Interviewer: A lone histidine sits at the end of a helix in this binding site. The target is small ribosomal subunit protein bS16 from Candidatus Gottesmanbacteria, and the binder is an antibody Fv.

The target sequence is: MSAKIKLHRLGRKKREFFRIVVADEATAVGGKVVANLGYYDPLTKPPKIEINKEELKKWLSHGVQPTDAVRKLLKI

The starting design is: VH: QVQLQQSGPRLVRPSQTLSLTCAISGDSINSDYALWSWIRQSPSRGLEWLGRTLDPEKGTNEYAVSVKSRITVNPDTSRNQFTLQLNSVTPEDTALYYCARYSYPNFVFVASYWGQGTLVTVSS VL: QSALTQPASVSGSPGQSITISCTGTSSEIGGGNLVTWYQQHPDKAPKVLLYYVSNRLSGVSSRFSGSKSGNTASLTISGLQAEDQADYHCSSLTSNKEYVFGGGTKLTVL

Predicted complex (target, then binder):
Amino acid sequence: MSAKIKLHRLGRKKREFFRIVVADEATAVGGKVVANLGYYDPLTKPPKIEINKEELKKWLSHGVQPTDAVRKLLKI
Amino acid sequence: QVQLQQSGPRLVRPSQTLSLTCAISGDSINSDYALWSWIRQSPSRGLEWLGRTLDPEKGTNEYAVSVKSRITVNPDTSRNQFTLQLNSVTPEDTALYYCARYSYPNFVFVASYWGQGTLVTVSS
Amino acid sequence: QSALTQPASVSGSPGQSITISCTGTSSEIGGGNLVTWYQQHPDKAPKVLLYYVSNRLSGVSSRFSGSKSGNTASLTISGLQAEDQADYHCSSLTSNKEYVFGGGTKLTVL
């Protein structure tokens, strides 16, 4: 129904890794995603963020809002 | 501060192409946080959003359905400006044309900066 | 014609409150759409008052407030002042990713 830009956790054995995705707000954890925008690896030094800035701008311009976690992460 | 300065002919004949230029100062056309847009205003239709740049470097644009068959927005990154071309104009295209910068406060794109406006008359 | 419906004119006396409505479809207003209000004085470009239905842009007086219920967004101006005399336009980002505008409302301060 209502899509958000959110973090999708993909951790294994406490090795956390996140995808930055567009997904329905009501979708359960690990549910279907509309788009994959990049990833966040907090365990690298420094932490690594890869983001498709063009796609991010497009989704934001279409009214899709980021979660608070994504806002803090991307400083947007 | 961001300023948008418009230029172009104010009289266009029917069936010809309306062409306007918007020069940007105080910001780059390549800003990740801005969408460069055209809006027009007429007594009969009020304000009407026409289209915007999505990616000036790649030339990716989004246009209103009502005009998308006739409109082109051309970014010129070397001159830090963008143009509107509207083909096959009729007297119904007579309007006050604005360029605008859609830029977000709190991550929302709203038309926060406007050019001075250009009244274009399409005379038949 | 404009996509969103606004009254053509409203009036009020200094100190009163007035409300301007903006009505569309569920794809224009009612479906979680982002609504923006613009103020336009004569011979000037519009300027943003409110975004996201109710958020004031920096520097906008707290006398301006916004709300949305169903397919109708509303702008309320309290404590009406002479300088509030202007045209007011609502705008929304539709589900088709276009911006649409209301026809505008001329506010007269009596």
């Amino acid at each position: 129904m209502s899509a958000k830009i959110k973090l999708h956790r993909l951790g294994r054995k406490k090795r956390e890794f996140f995808r930055i995705v567009v997904a329905d707000e009501a979708t359960a954890v690990g549910g279907k995603v509309v788009a994959n925008l990049g990833y966040y690896d907090p365990l690298t030094k420094p932490p690594k963020i890869e983001i498709n800035k063009e796609e991010l701008k497009k989704w934001l311009s279409h009214g899709v809002q980021p979660t608070d976690a994504v806002r803090k992460l991307l400083k947007i | 501060q961001v300023q948008l300065q418009q230029s172009g002919p104010r009289l266009v004949r029917p069936s010809q192409t309306l062409s306007l230029t918007c020069a940007i100062s105080g910001d780059s056309i390549n800003s990740d946080y801005a969408l460069w847009s055209w809006i027009r205003q007429s007594p009969s239709r009020g304000l009407e959003w026409l289209g915007r740049t999505l990616d000036p470097e790649k030339g990716t644009n989004e246009y209103a359905v009502s005009v998308k068959s006739r409109i082109t927005v051309n970014p010129d990154t070397s001159r830090n400006q963008f143009t509107l071309q509207l083909n096959s104009v009729t007297p119904e295209d007579t309007a006050l044309y604005y360029c605008a910068r859609y830029s977000y406060p709190n991550f929302v794109f709203v038309a926060s900066y406007w050019g001075q406006g250009t009244l274009v008359t399409v005379s038949s | 014609q404009s996509a969103l419906t606004q009254p053509a004119s409203v009036s009020g006396s200094p100190g009163q409150s007035i409300t301007i409505s903006c009505t569309g479809t569920s794809s224009e207003i009612g479906g979680g759409n982002l609504v923006t209000w613009y103020q336009q004085h004569p011979d000037k470009a519009p300027k943003v008052l409110l975004y996201y239905v109710s958020n004031r842009l920096s520097g906008v007086s707290s006398r301006f407030s916004g709300s949305k219920s169903g397919n109708t967004a509303s702008l309320t101006i309290s404590g009406l002042q002479a300088e509030d005399q202007a045209d007011y336009h609502c705008s929304s980002l539709t589900s088709n990713k276009e911006y649409v505008f209301g026809g505008g409302t001329k506010l007269t301060v009596l």

How do they meet?

Designer: Every structure and effect here is computed, not measured. Numbering runs sequentially along each chain, without an antibody scheme. That histidine, target His62, lies against heavy-chain Glu62 and light-chain Leu93 and Lys97. The heavy-chain loops cover the helix leading up to it and reach target Arg71 and Ile76.

Interviewer: Is heavy-chain Phe107 to Tyr an improvement over the start?

Designer: No, predicted binding is on par, so the start remains the running best. Phe107, in CDR-H3, rests against target Arg71 and Ile76. Tyrosine keeps the ring and adds a hydroxyl, but its placement is uncertain.

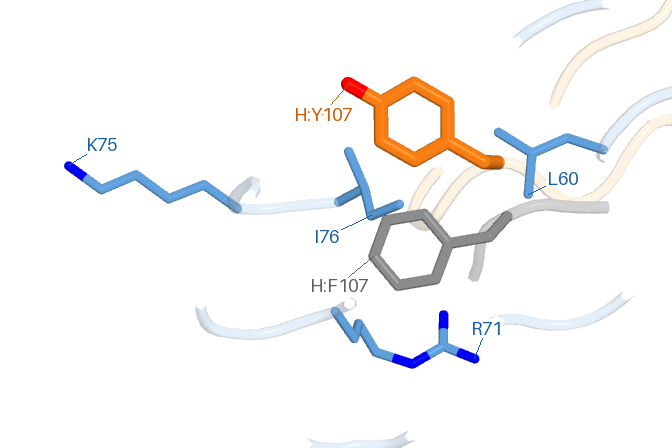
Heavy-chain Phe107 to Tyr, with the old side chain gray, the new one orange, and target Leu60, Arg71, Lys75 and Ile76 blue. Each close-up shows one of several predicted models, with close polar atoms joined by dashes; the description keeps to bonds found in a majority of the models.

Interviewer: Do heavy-chain Arg52 to Lys and Asn106 to Leu, with light-chain Lys97 to Asp, gain affinity?

Designer: No, they reduce predicted affinity. Arg52 in CDR-H2 only grazes target Ser61 and His62, as Asn106 in CDR-H3 does target Arg71. Lys97 in CDR-L3 lies against target His62, and aspartate shortens that side chain and reverses its charge. That may be the cost, but the variant has no reliable pose and the substitutions are not separated.

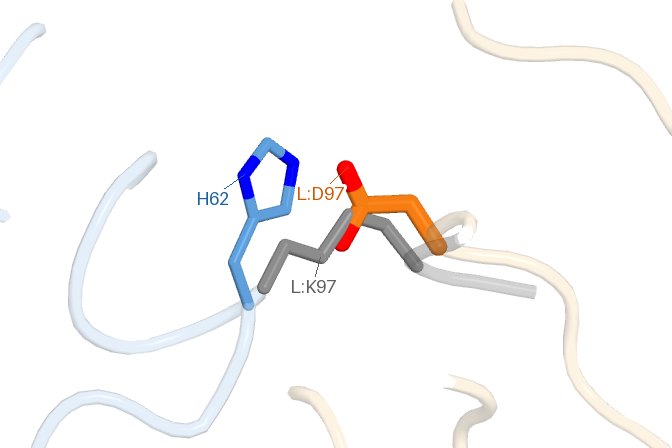
Light-chain Lys97 to Asp beside target His62, overlaid on the earlier design's pose.

Interviewer: Should I prioritize the variant with heavy-chain Ala34 to Asp, Leu35 to Gln and Leu54 to His?

Designer: No, deprioritize it; predicted binding falls. In CDR-H1, Ala34 makes a backbone hydrogen bond to target Lys57, and Leu35 leans on the same residue. Leu54 in CDR-H2 meets target Lys58. Lysine has a long hydrocarbon stem, which leucines may suit better than polar replacements do, though the new contacts are unresolved.

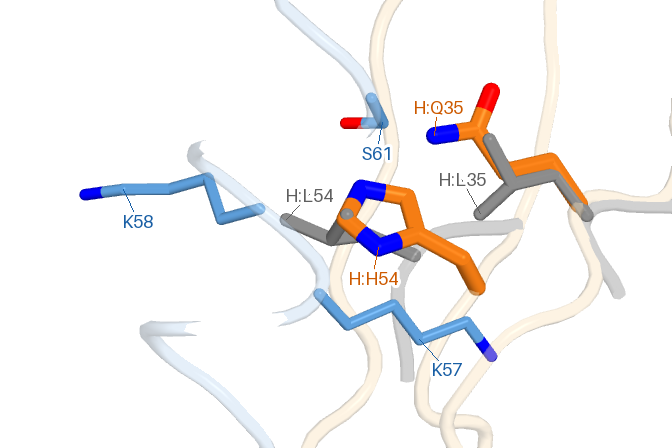
Heavy-chain Leu35 to Gln and Leu54 to His near target Lys57, Lys58 and Ser61, overlaid on the earlier pose.

Interviewer: Is heavy-chain Arg52 to Lys and Asp55 to Glu, with light-chain Leu34 to Phe, an improvement over the running best?

Designer: Yes, a large predicted improvement, and all three carry forward as the new running best. Lys52 hydrogen-bonds to target Ser61, which arginine only brushed. Glu55 in CDR-H2 still sits against target Glu54, so the like charges remain close. Phe34 in CDR-L1 covers target Gly63, as leucine did. Elsewhere, heavy-chain Asp32 gains contact with target Lys53. The new hydrogen bond plausibly helps, but no single substitution can take the credit.

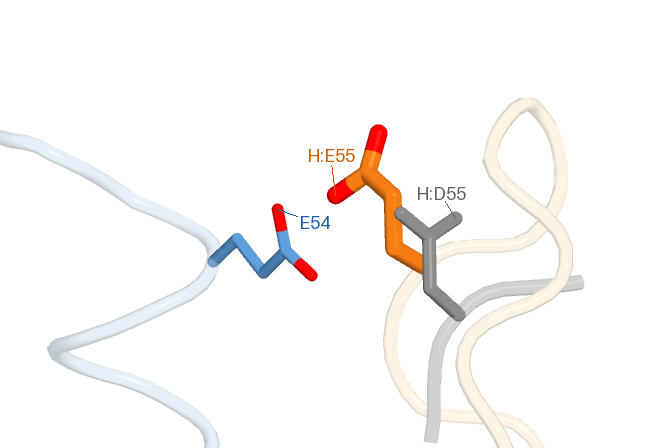
Heavy-chain Asp55 to Glu beside target Glu54.

Interviewer: Is affinity gained by heavy-chain Glu55 to Asp, with light-chain Tyr52 to Glu and Leu93 to Tyr?

Designer: No, computed affinity drops sharply. Glu55 contacts target Glu54, Tyr52 in CDR-L2 skims target Gln65, and Leu93 in CDR-L3 fits against target His62. A bulkier tyrosine might crowd that histidine, but without a dependable pose any of the three could be responsible.

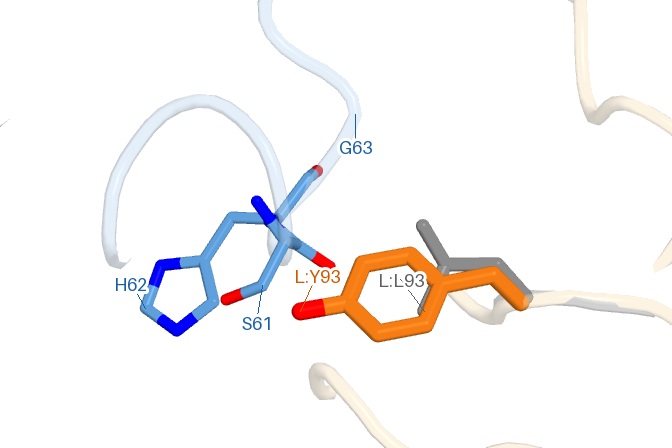
Light-chain Leu93 to Tyr near target Ser61, His62 and Gly63, overlaid on the earlier pose.

Interviewer: Should I prioritize heavy-chain Leu54 to Gly, Tyr104 to Asn and Phe107 to His?

Designer: No, expected binding falls steeply. In the running best, Leu54 contacts target Lys58, Tyr104 in CDR-H3 covers target Leu60 and Ile76, and Phe107 meets target Arg71. Leu54 and Phe107 also make backbone hydrogen bonds, to target Lys57 and Gln65 respectively. The variant cannot be placed with confidence, but every substitution removes nonpolar surface, a plausible shared cost.

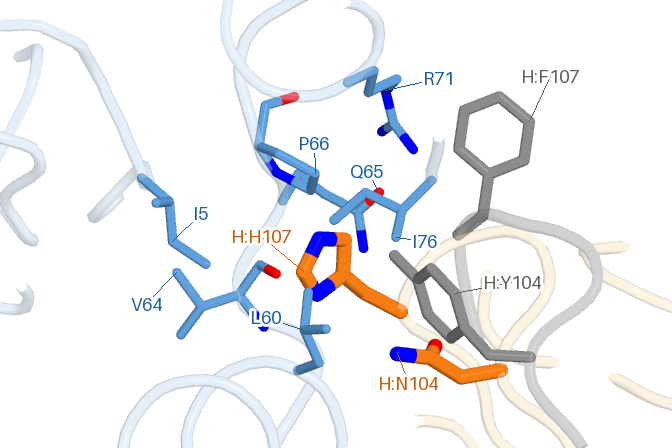
Heavy-chain Phe107 to His and Tyr104 to Asn near target Leu60, Gln65, Pro66, Arg71 and Ile76, overlaid on the earlier pose.

Interviewer: Do heavy-chain Tyr104 to Arg and Phe107 to Leu, with light-chain Tyr52 to Glu, improve on the running best?

Designer: No, they are a large predicted step backward. Arginine would bring charge to the nonpolar target Leu60 and Ile76, leucine removes the ring beside target Arg71, and glutamate replaces a marginal contact with target Gln65. The first two look unfavorable, though that is inferred from the old contacts because the new arrangement is uncertain.

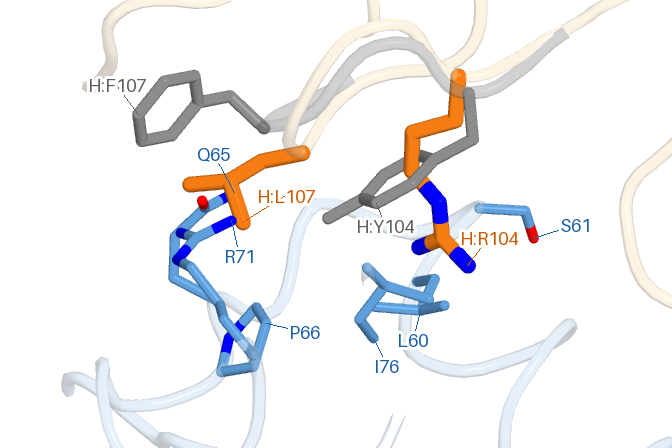
Heavy-chain Phe107 to Leu and Tyr104 to Arg near target Leu60, Pro66, Arg71 and Ile76, overlaid on the earlier pose.

Interviewer: Do heavy-chain Tyr104 to Val and Asn106 to Val, with light-chain Lys97 to Ile, raise affinity?

Designer: No, they greatly reduce modelled affinity. The affected contacts are Tyr104 with target Leu60 and Ile76, Asn106 faintly with target Arg71, and Lys97 with target His62. All three replacements are hydrophobic but branch close to the backbone, so shape or reach may be the trouble. No trustworthy pose settles it.

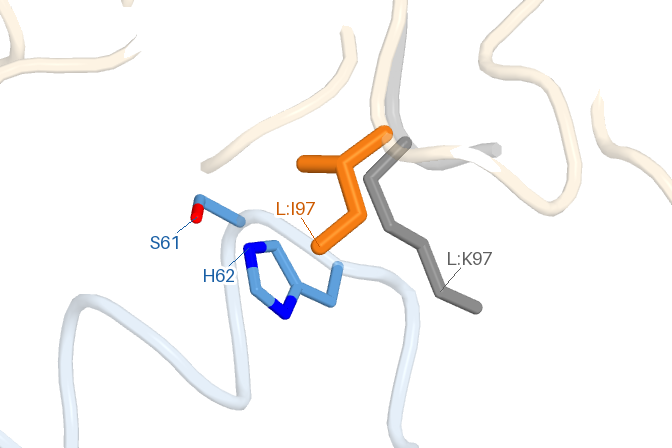
Light-chain Lys97 to Ile near target Ser61 and His62, overlaid on the earlier pose.

Interviewer: Should I prioritize light-chain Tyr99 to Trp when choosing binders to make?

Designer: No, deprioritize it; predicted binding falls. This CDR-L3 position only grazes target Ser61 with either ring, so the contacts don't explain the loss.

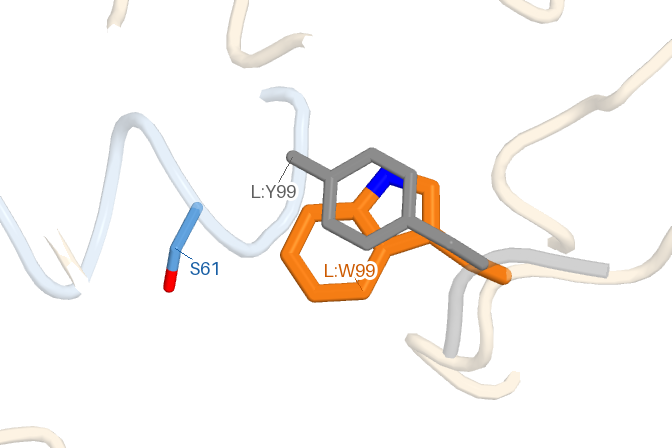
Light-chain Tyr99 to Trp beside target Ser61.

Interviewer: Is the heavy-chain Leu35 to Tyr variant an improvement?

Designer: No, it is predicted to be far worse. In the running best, Leu35 makes only slight contact with target Ser61, and the tyrosine variant has no settled pose. The larger ring may not fit there.

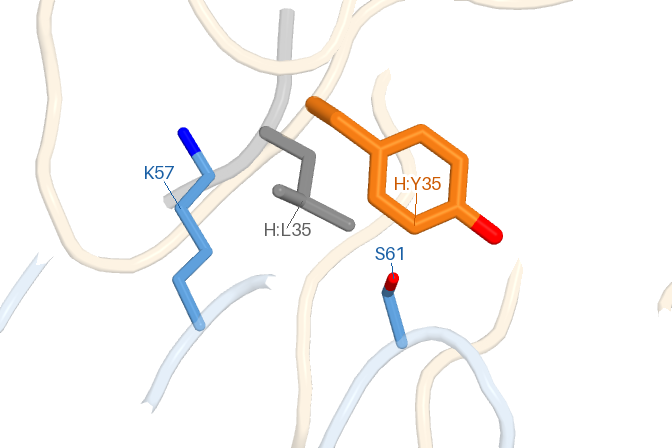
Heavy-chain Leu35 to Tyr near target Lys57 and Ser61.

Interviewer: Is light-chain Lys97 to Asp, on its own, a gain-of-affinity substitution?

Designer: No, it cuts predicted affinity sharply, and here the loss belongs to one position. Lysine lies along target His62, and the short, negative aspartate probably cannot reproduce that contact, although its own placement is unclear.

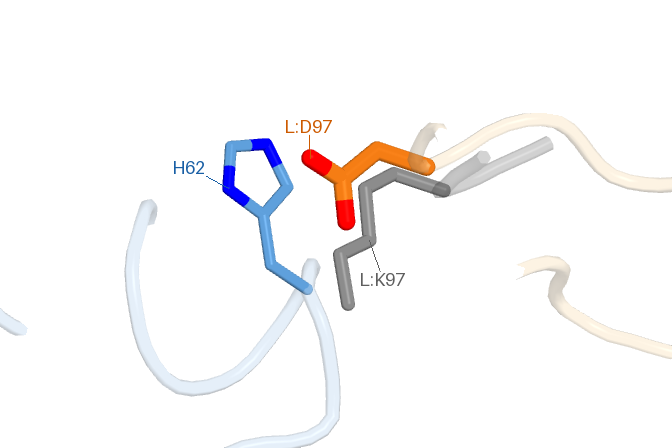
Light-chain Lys97 to Asp beside target His62.

Interviewer: Does light-chain Tyr99 to Asn deserve priority?

Designer: No, computed binding falls a long way, and the pose becomes unreliable. Tyrosine's faint contact with target Ser61 hardly accounts for that. Since both a larger and a smaller residue lose, tyrosine may help support the neighboring loops.

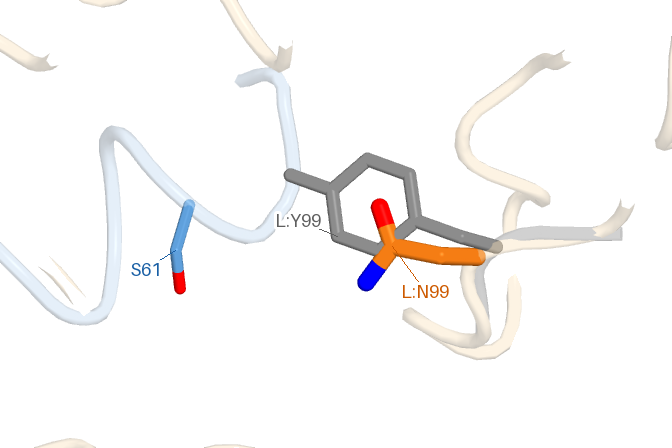
Light-chain Tyr99 to Asn beside target Ser61, overlaid on the earlier pose.

Interviewer: Does light-chain Lys97 to Arg improve on the running best?

Designer: No, it is a big step backward in the predictions, with no clear placement against target His62. Arginine keeps the positive charge, so charge alone is insufficient. Taken with the aspartate and isoleucine variants, this suggests a need for lysine's long, slender shape.

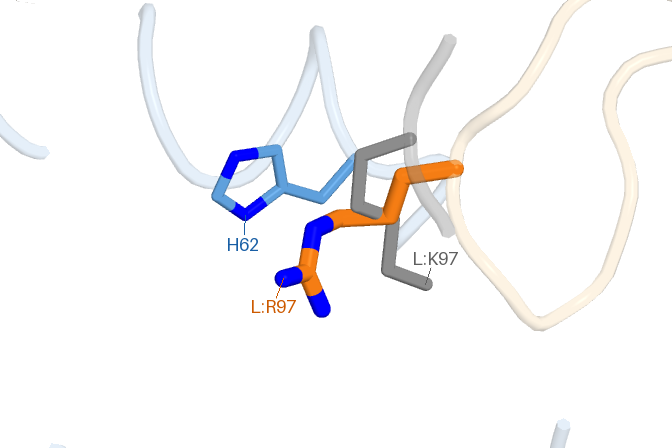
Light-chain Lys97 to Arg beside target His62.

Interviewer: Is heavy-chain Tyr104 to Leu a gain-of-affinity substitution?

Designer: Yes, predicted affinity improves, and this becomes the running best. Leucine keeps the contact with target Leu60 and gives up target Ile76, while heavy-chain Tyr33 gains contact with target Lys53. A smaller nonpolar side chain may let its neighbors settle closer. Asparagine and arginine are polar and valine is shorter, which could set them apart, but each came with other substitutions.

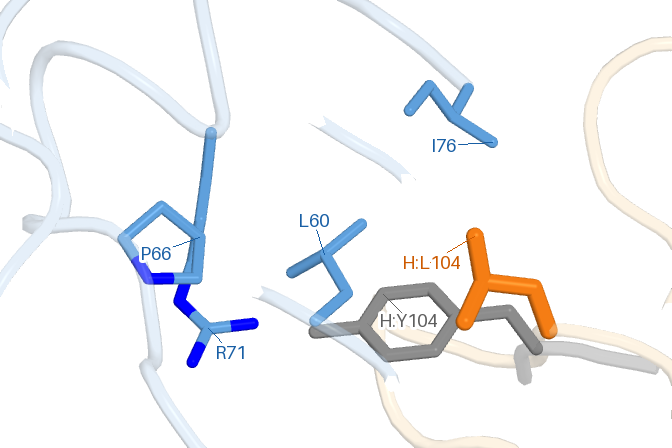
Heavy-chain Tyr104 to Leu near target Leu60, Pro66, Arg71 and Ile76.

Interviewer: Should I prioritize light-chain Phe34 to Leu?

Designer: No particular reason; predicted binding is about the same, so Phe34 stays. Both side chains cover target Gly63 and Gln65. With leucine, heavy-chain Leu35 gains contact with target Ser61, and the hydrogen bond from heavy-chain Lys52 shifts to that serine's backbone. Heavy-chain Lys58 forms a salt bridge with target Glu54, while light-chain Lys97 loses its hydrogen bond to the backbone of target His62. These shifts may roughly cancel.

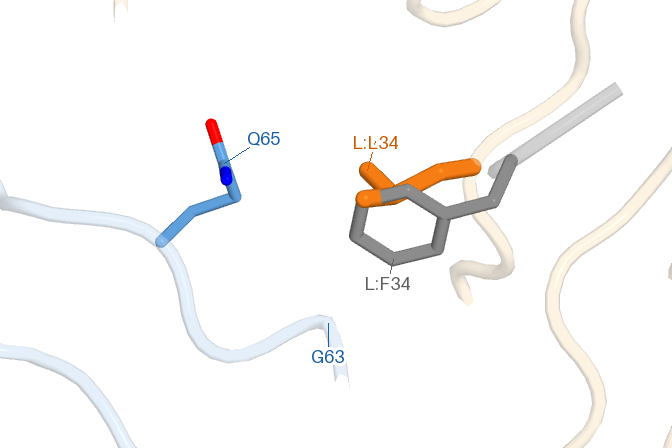
Light-chain Phe34 to Leu near target Gly63 and Gln65.

Interviewer: Which design is best overall?

Designer: The one carrying heavy-chain Arg52 to Lys, Asp55 to Glu and Tyr104 to Leu, plus light-chain Leu34 to Phe. Its predicted binding is far better than the start's, and its interface is modelled with confidence.

Its sequence is: VH: QVQLQQSGPRLVRPSQTLSLTCAISGDSINSDYALWSWIRQSPSRGLEWLGKTLEPEKGTNEYAVSVKSRITVNPDTSRNQFTLQLNSVTPEDTALYYCARYSLPNFVFVASYWGQGTLVTVSS VL: QSALTQPASVSGSPGQSITISCTGTSSEIGGGNFVTWYQQHPDKAPKVLLYYVSNRLSGVSSRFSGSKSGNTASLTISGLQAEDQADYHCSSLTSNKEYVFGGGTKLTVL

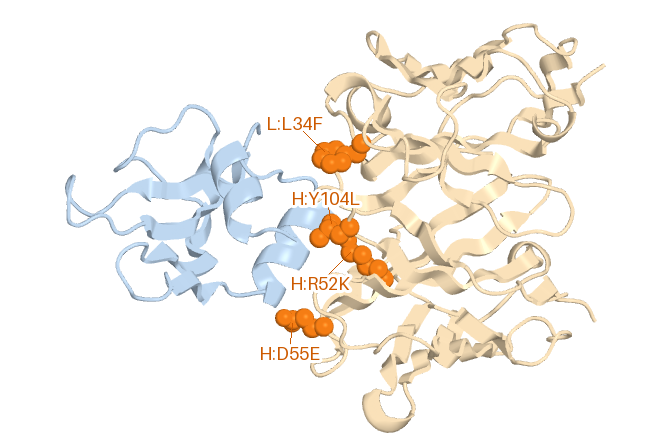
The whole final complex, with the target pale blue, the binder pale orange, and side chains that differ from the start as orange spheres.

Interviewer: What does this target want from a binder?

Designer: The predictions favor a nonpolar CDR-H3 around target Leu60. Heavy-chain Leu104, Phe107 and Phe109 all meet it, and Phe107 also reaches target Pro66, Arg71, Leu74 and Ile76.

Along the target helix, they favor heavy-chain Asp32 in a salt bridge with target Lys53, with the heavy-chain Tyr33 ring alongside. Heavy-chain Leu35 and Leu54 lie against target Lys57 and Lys58, heavy-chain Ala34 and Leu54 make backbone hydrogen bonds to target Lys57, and heavy-chain Lys52 hydrogen-bonds to target Ser61.

At target His62, they favor a hydrogen bond from heavy-chain framework Glu62, packing from light-chain Leu93, and specifically lysine at light-chain 97. Light-chain 34 accepts either leucine or phenylalanine.

They argue against replacing light-chain Lys97 or Tyr99, even with similar residues, and against tyrosine at heavy-chain 35. With less certainty, since the evidence comes from combined substitutions, they also disfavor polar or charged side chains in place of the nonpolar heavy-chain contacts.